# Fitting a nanobody to the loops of a blue copper protein

How do you hold an arginine and a phenylalanine that sit side by side? One ends in a positive charge and invites polar partners, while the other offers a greasy ring that favors being covered. That is the problem posed by this site on a bacterial blue (type 1) copper domain-containing protein, and our binder is a nanobody.

Target sequence: MNISAADDSFSPRTITIAKGSTVTWTNTGAMQHTVTADGGSFDTGLSPGANFSRTFTTAGTYPYYCRFHGAPGGVGMSGVITVMP

Starting nanobody: QVQLQESGGGLVQAGGSLRLSCATSTHISSLKFMAWFRQAPGKEREFVAVLDVDLSLTDYANSVKNRFTISRDNAKNTVYLQMNSLKPEDTAVYYCAALYGRYGGRSLRGYYNWGQGTQVTVSS

In silico complex, binder last:
């Protein structure tokens, strides 16, 4: 379950995962990013070449964004994690 | 409302260095982003460097990456821009900006708290 953060985008932008799945973000670009939940449940830096992993145990929809290049509500550099019931 | 005061601009030869300072009227920890922008004659104001205060993260425009460094001194309520290996194309008025919001740190439109600017002139 891998997401690439590159320049102004998360790829894939949307993913659907089972409960207990681990998602790993990797910054494959040259710019500084963050992985920041719209709801505040995670907010971490993602420097070039770095990665961040999170295990999702609760079903729901987790929209997130980069504090530098995006905004809450699917604006700009943003993505969504959907965790199945 | 934060007040910002830039200093440290001047005339420098190409290849030289300058350090700009931005004194703030409040604790830096009460802000979410501090940034430097610049504006050359006849051009739009452009992003240079940003500090995400909460996460202590920095980012830079491609044109200044590895030559400029943004930093802070919380005790002095001051943000710095160390400019090395200066080029004539770095000639501009440099503005310090502050942002209270948690996002939009690289977007010019997100900033409405600005200093008065300091002139940097790089001669060839």
């Amino acid at each position: 379950m891998n997401i690439s953060a590159a320049d102004d985008s998360f790829s894939p932008r949307t993913i659907t995962i089972a409960k207990g799945s681990t998602v790993t973000w990797t910054n494959t670009g040259a710019m500084q990013h963050t992985v920041t939940a719209d709801g505040g449940s995670f907010d971490t830096g993602l420097s070039p070449g770095a990665n961040f992993s999170r295990t999702f145990t609760t079903a729901g929809t987790y929209p997130y964004y980069c504090r530098f290049h995006g905004a809450p509500g699917g604006v700009g550099m943003s993505g969504v994690i959907t965790v199945m019931p | 409302q934060v007040q910002l005061q830039e200093s440290g601009g001047g005339l420098v030869q190409a290849g030289g260095s300058l350090r700009l300072s931005c004194a703030t009227s409040t604790h830096i920890s009460s802000l979410k982003f501090m940034a430097w922008f610049r504006q050359a004659p006849g051009k739009e104001r452009e992003f240079v460097a940003v500090l995400d205060v909460d996460l202590s993260l920095t980012d830079y425009a491609n044109s200044v990456k590895n030559r400029f460094t943004i930093s802070r001194d919380n005790a002095k309520n001051t943000v710095y821009l160390q400019m090395n290996s200066l080029k004539p194309e770095d000639t501009a008025v440099y503005y310090c900006a502050a942002l209270y919001g948690r996002y939009g740190g690289r977007s010019l439109r997100g900033y409405y708290n600005w200093g008065q600017g300091t002139q940097v002139t790089v001669s060839s």

Numbering runs sequentially along each chain, with no antibody scheme. Every structure here is modelled, and every effect on binding is a computed judgment of the interface, not a measurement.

The pair in question is the target's R67 and F68, which lie in a loop. The binder's F33, in CDR1, rests against both. In CDR2, V50 and L57 help cover F68, D52 and D54 form salt bridges with R67, and D59 reaches a second target loop at M31 and Q32. CDR3 runs alongside R67 and F68, making backbone hydrogen bonds. Each candidate is built from the parent sequence, meaning the best design so far, and is compared with it.

## L57G

Replacing the binder's L57 with glycine is predicted to destabilize the complex severely. This CDR2 leucine lies against the target's Q32 and F68, and without it the model finds no reliable way to dock the nanobody. Glycine probably leaves a gap beside the ring and loosens the loop as well. We keep the parent sequence.

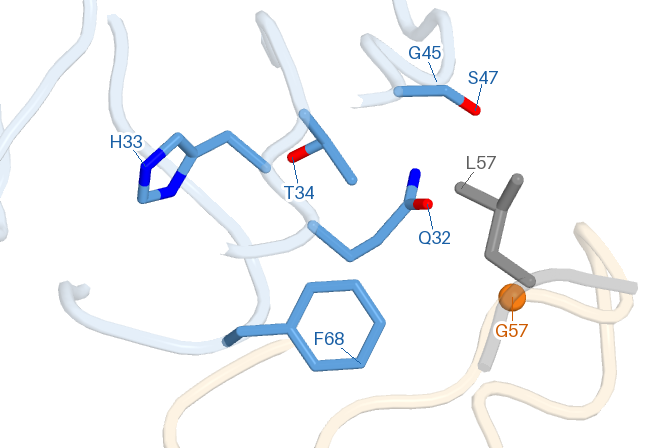
L57G near the target's Q32, T34 and F68, with the old side chain in gray, the new in orange and target residues in blue. Each close-up shows one of several predicted models, with close polar atoms joined by dashes; the description keeps to bonds found in a majority of the models.

## G101L and G110L

With leucines in place of the CDR3 glycines G101 and G110, the candidate ranks better. Neither position touches the target consistently, before or after, and the binder's D54 actually loses its salt bridge to R67. The contacts therefore don't explain the gain. The leucines may restrain the loop, but we cannot credit either one alone. Both go into the new parent sequence.

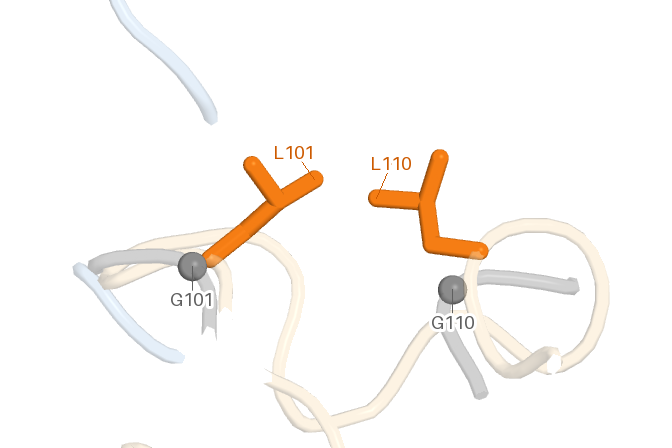
G101L and G110L, with no target residue close enough to be drawn.

## L108E

L108E, also in CDR3, is computed to be favorable. Neither leucine nor glutamate makes a lasting contact with the target here, so again the interface offers no explanation. If the position faces solvent, a charged side chain might simply sit more comfortably. E108 is carried forward.

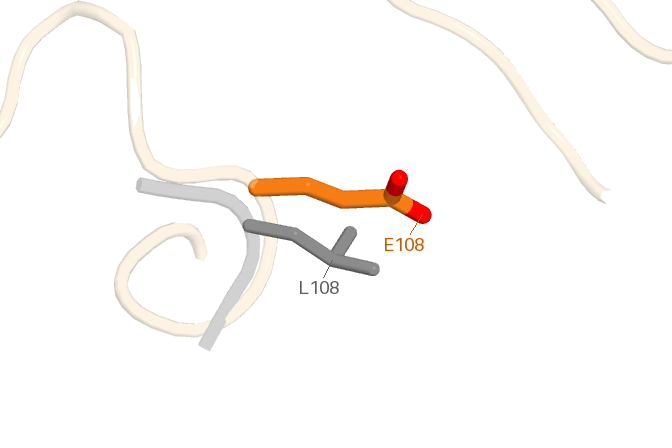
L108E, with no target residue near enough to appear.

## F33W and L57E

Together, F33W and L57E rank far worse. In the parent sequence, F33 lies against the target's R67 and F68, and L57 against Q32 and F68; the candidate has no dependable binding pose. Tryptophan could crowd the site, and glutamate could bury a charge beside the ring, but this pair cannot tell us which matters. Both are dropped.

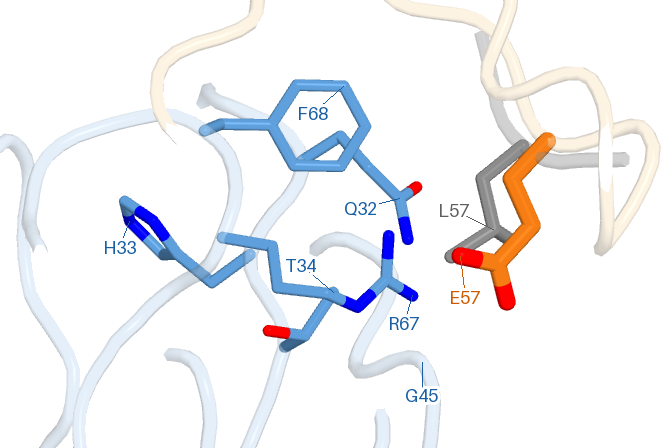
L57E, shown with the target's Q32, T34, R67 and F68.

## T58S and G104E

The candidate carrying T58S and G104E is inferior by the score, and it docks differently. T58, in CDR2, only grazes the target's Q32, while G104, in CDR3, hydrogen-bonds to R67 backbone to backbone. Neither replacement holds a steady contact. A side chain at 104 may obstruct that close approach, though the serine could contribute too. The parent sequence stands.

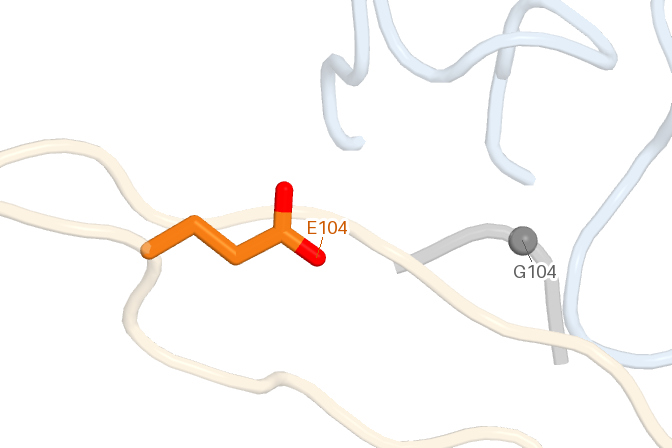
G104E, with the old binder laid onto the new pose and no target residue close enough to draw.

## V50M

Methionine in place of the binder's V50 is predicted to weaken binding sharply. The compact CDR2 valine touches the target's F68, and with methionine the model cannot settle on a complex. Both residues are hydrophobic, so the likely trouble is fitting a longer chain beside the ring. Valine stays.

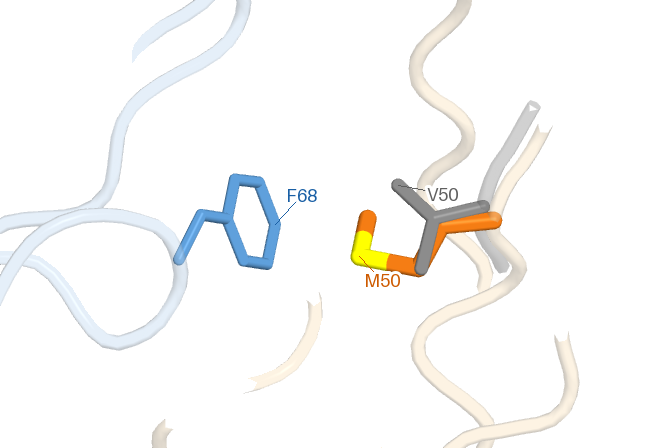
V50M beside the target's F68.

## D59I

D59I is computed to be strongly unfavorable. The CDR2 aspartate nestles against the target's M31 and Q32 and hydrogen-bonds to the backbone of Q32. Isoleucine has no polar side-chain atoms to offer that backbone, which may be why no convincing pose emerges. We retain D59.

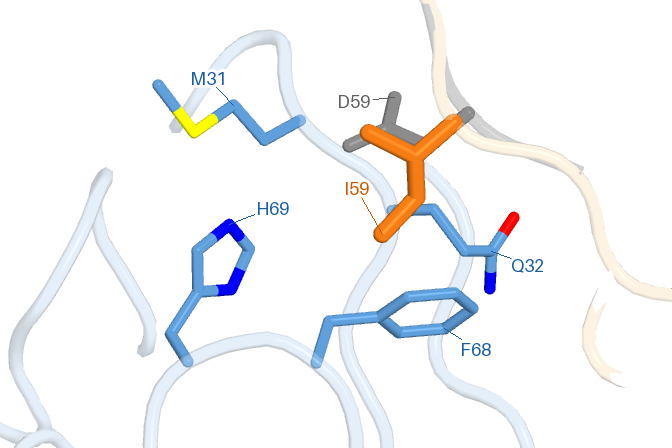
D59I, laid onto the earlier design's pose, with the target's M31, Q32 and F68.

## L57I and L110G

Combining L57I with L110G, which restores a starting glycine, ranks much worse. Isoleucine still meets the target's Q32 and F68, and position 110 remains out of steady contact. Elsewhere, the binder's D54 and R102 regain polar bonds to R67, while D59 slips off M31. Altered shape at 57, a looser CDR3, or both could be responsible. Neither substitution is kept.

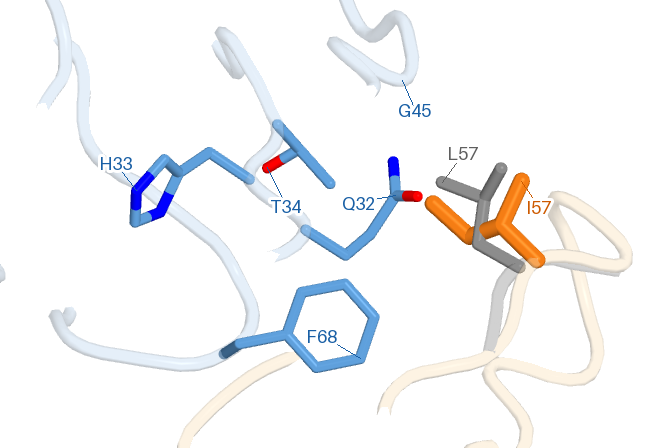
L57I near the target's Q32, T34 and F68.

## D52T

A threonine at the binder's D52 is predicted to destabilize the complex considerably. The aspartate pairs with the target's R67 and touches F68, whereas threonine keeps only the F68 contact. The binder's D54 and R102 pick up bonds to R67, but D54 also nears the like charge of the target's D43. Meanwhile, L55 leaves R67 and D59 leaves M31. Threonine may be too short to support the arginine, and we set it aside.

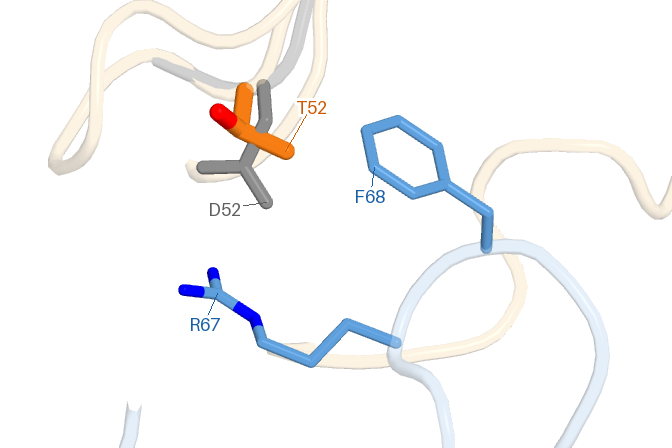
D52T with the target's R67 and F68.

## R106Q

R106Q, in CDR3, ranks about level with the parent sequence. The backbone hydrogen bond to the target's F68 survives, as does contact with H69. Glutamine gives up packing against F68 and adds a hydrogen bond to H69. The trade appears even, suggesting that the positive charge is dispensable here. With nothing gained, R106 remains.

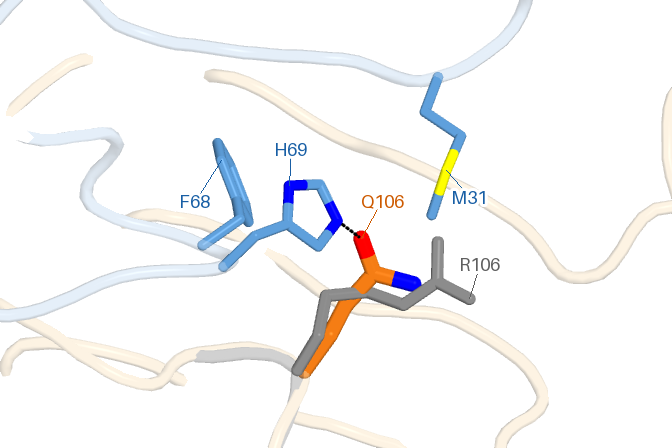
R106Q near the target's M31, F68 and H69.

## D59T

With D59T, predicted binding weakens greatly. The aspartate's contacts with the target's M31 and Q32 give way to an uncertain pose. Threonine can form hydrogen bonds, but its hydroxyl presumably lacks the reach or charge that suits the carboxylate to the Q32 backbone. The parent sequence is unchanged.

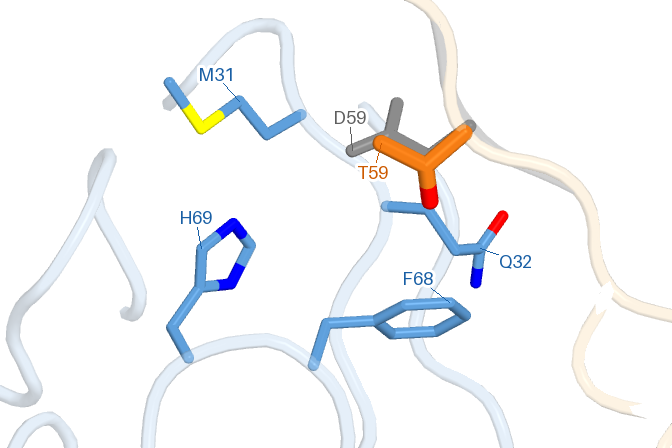
D59T, overlaid on the earlier design's pose, with the target's M31, Q32 and H69.

## D59F

D59F is far inferior by the score. A ring might seem a fair partner for the target's M31, but it cannot replace the hydrogen bond to Q32, and the model again fails to place the binder reliably. Taken with isoleucine and threonine, this points to a specific need for aspartate's shape and charge. D59 stays.

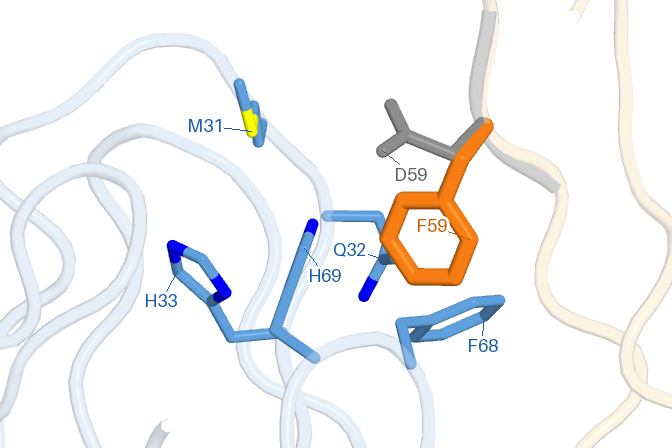
D59F, placed on the earlier design's pose, with the target's M31, Q32, H33 and F68.

## L57V

Shortening L57 to valine ranks worse. Valine keeps the contacts with the target's Q32 and F68. The binder's L55 even gains contacts with T34 and D43 on the target's strands, and D54 bridges to R67. More contacts need not mean a better fit: leucine, longer and branching farther from the backbone, probably fills this space more snugly. We keep it.

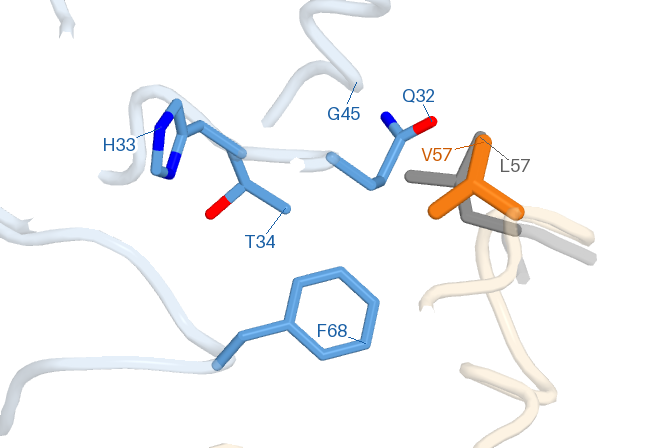
L57V with the target's Q32, T34 and F68.

## G104N and G105A

The pair G104N and G105A is computed to be highly unfavorable. In the parent sequence, both CDR3 glycines hydrogen-bond to the backbone of the target's R67; the candidate yields no trustworthy pose. Glycine permits close approaches and backbone angles that other residues resist, a plausible explanation, although we cannot divide the blame. Both glycines remain.

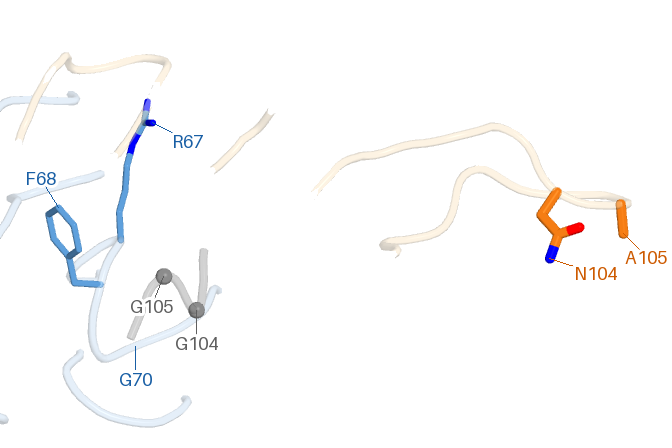
G104N and G105A, laid onto the earlier design's pose, with the target's R67, F68 and G70.

## V50L

V50L ranks far below the parent sequence. Leucine still touches the target's F68, the binder's D59 now touches it too, and D54 bridges to R67. Those contacts alone don't account for the drop. Since methionine also fares poorly, the space probably suits nothing much longer than valine, which we retain.

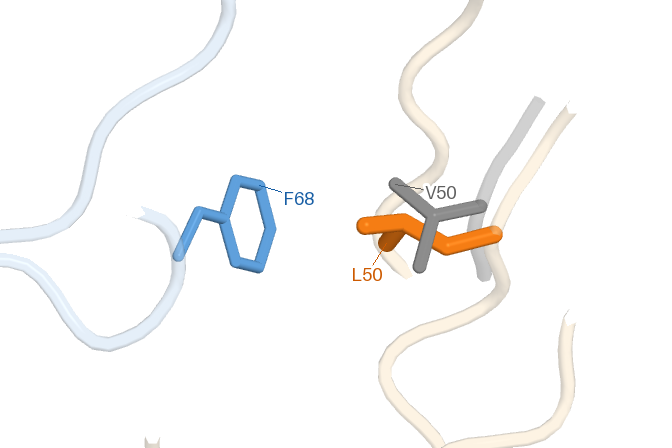
V50L next to the target's F68.

## L55F

Enlarging the binder's L55 to phenylalanine is predicted to weaken binding substantially. The CDR2 leucine leans on the target's R67, and phenylalanine keeps that contact while extending to D43. Aromatic rings can stack well with arginine, but this one may press unfavorably against the carboxylate. The substitution is discarded.

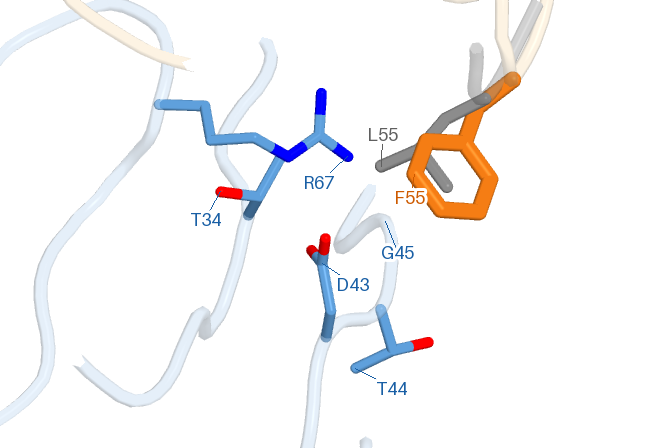
L55F among the target's T34, D43 and R67.

## D52L

D52L is predicted to strengthen binding. The aspartate's salt bridge to the target's R67 disappears, and leucine lies against both R67 and F68. As with threonine, the binder's D54 takes over the bridge despite nearing the target's D43, R102 hydrogen-bonds to R67, and L55 lets go. Leucine, however, stays in touch with the arginine, and D59 keeps hold of M31. The inference is that position 52 needs to engage R67, and that nonpolar packing does so well while a neighbor handles the charge. L52 is adopted.

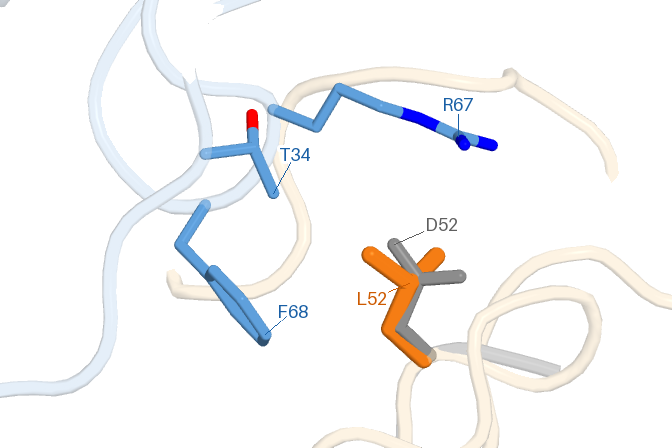
D52L with the target's T34, R67 and F68.

## The resulting design

The best design carries D52L, G101L, L108E and G110L. It ranks far better than the starting nanobody, and its interface is predicted with confidence.

Final sequence: QVQLQESGGGLVQAGGSLRLSCATSTHISSLKFMAWFRQAPGKEREFVAVLLVDLSLTDYANSVKNRFTISRDNAKNTVYLQMNSLKPEDTAVYYCAALYLRYGGRSERLYYNWGQGTQVTVSS

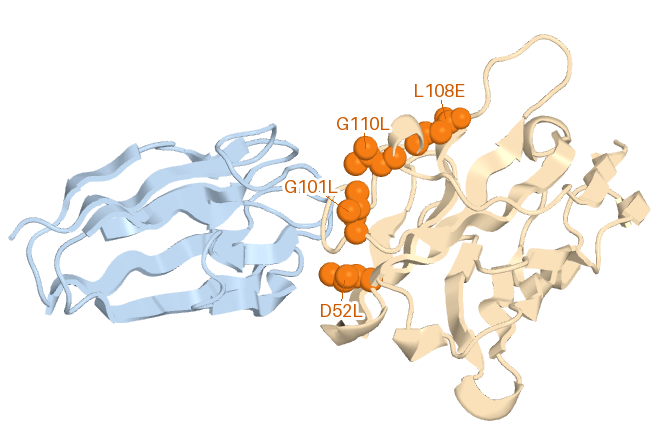
The whole final complex, with the target in pale blue, the binder in pale orange and the side chains that differ from the start as orange spheres.

## What this target wants

The predictions favor a closely fitted hydrophobic pocket around the target's F68, built from the binder's F33, a small V50, and leucines at 52 and 57. Polar partners ring that pocket: D54 pairs with the target's R67, R102 with D43, and D59 and the framework's K65 bond to the backbone at Q32 and A30. Y103 covers the target's Y65, A71 and P72.

In CDR3, the predictions favor glycines at 104 and 105, whose backbone meets the target's, while position 106 accepts arginine or glutamine. Away from the interface, they favor E108 and the L101 and L110 pair, for reasons the contacts don't reveal.

They argue against longer side chains at 50, threonine at 52, phenylalanine at 55, shrinking L57, and trading D59 for a branched or aromatic residue. At this site, the computed preference follows the fit of each side chain more closely than the mere presence of another contact or salt bridge.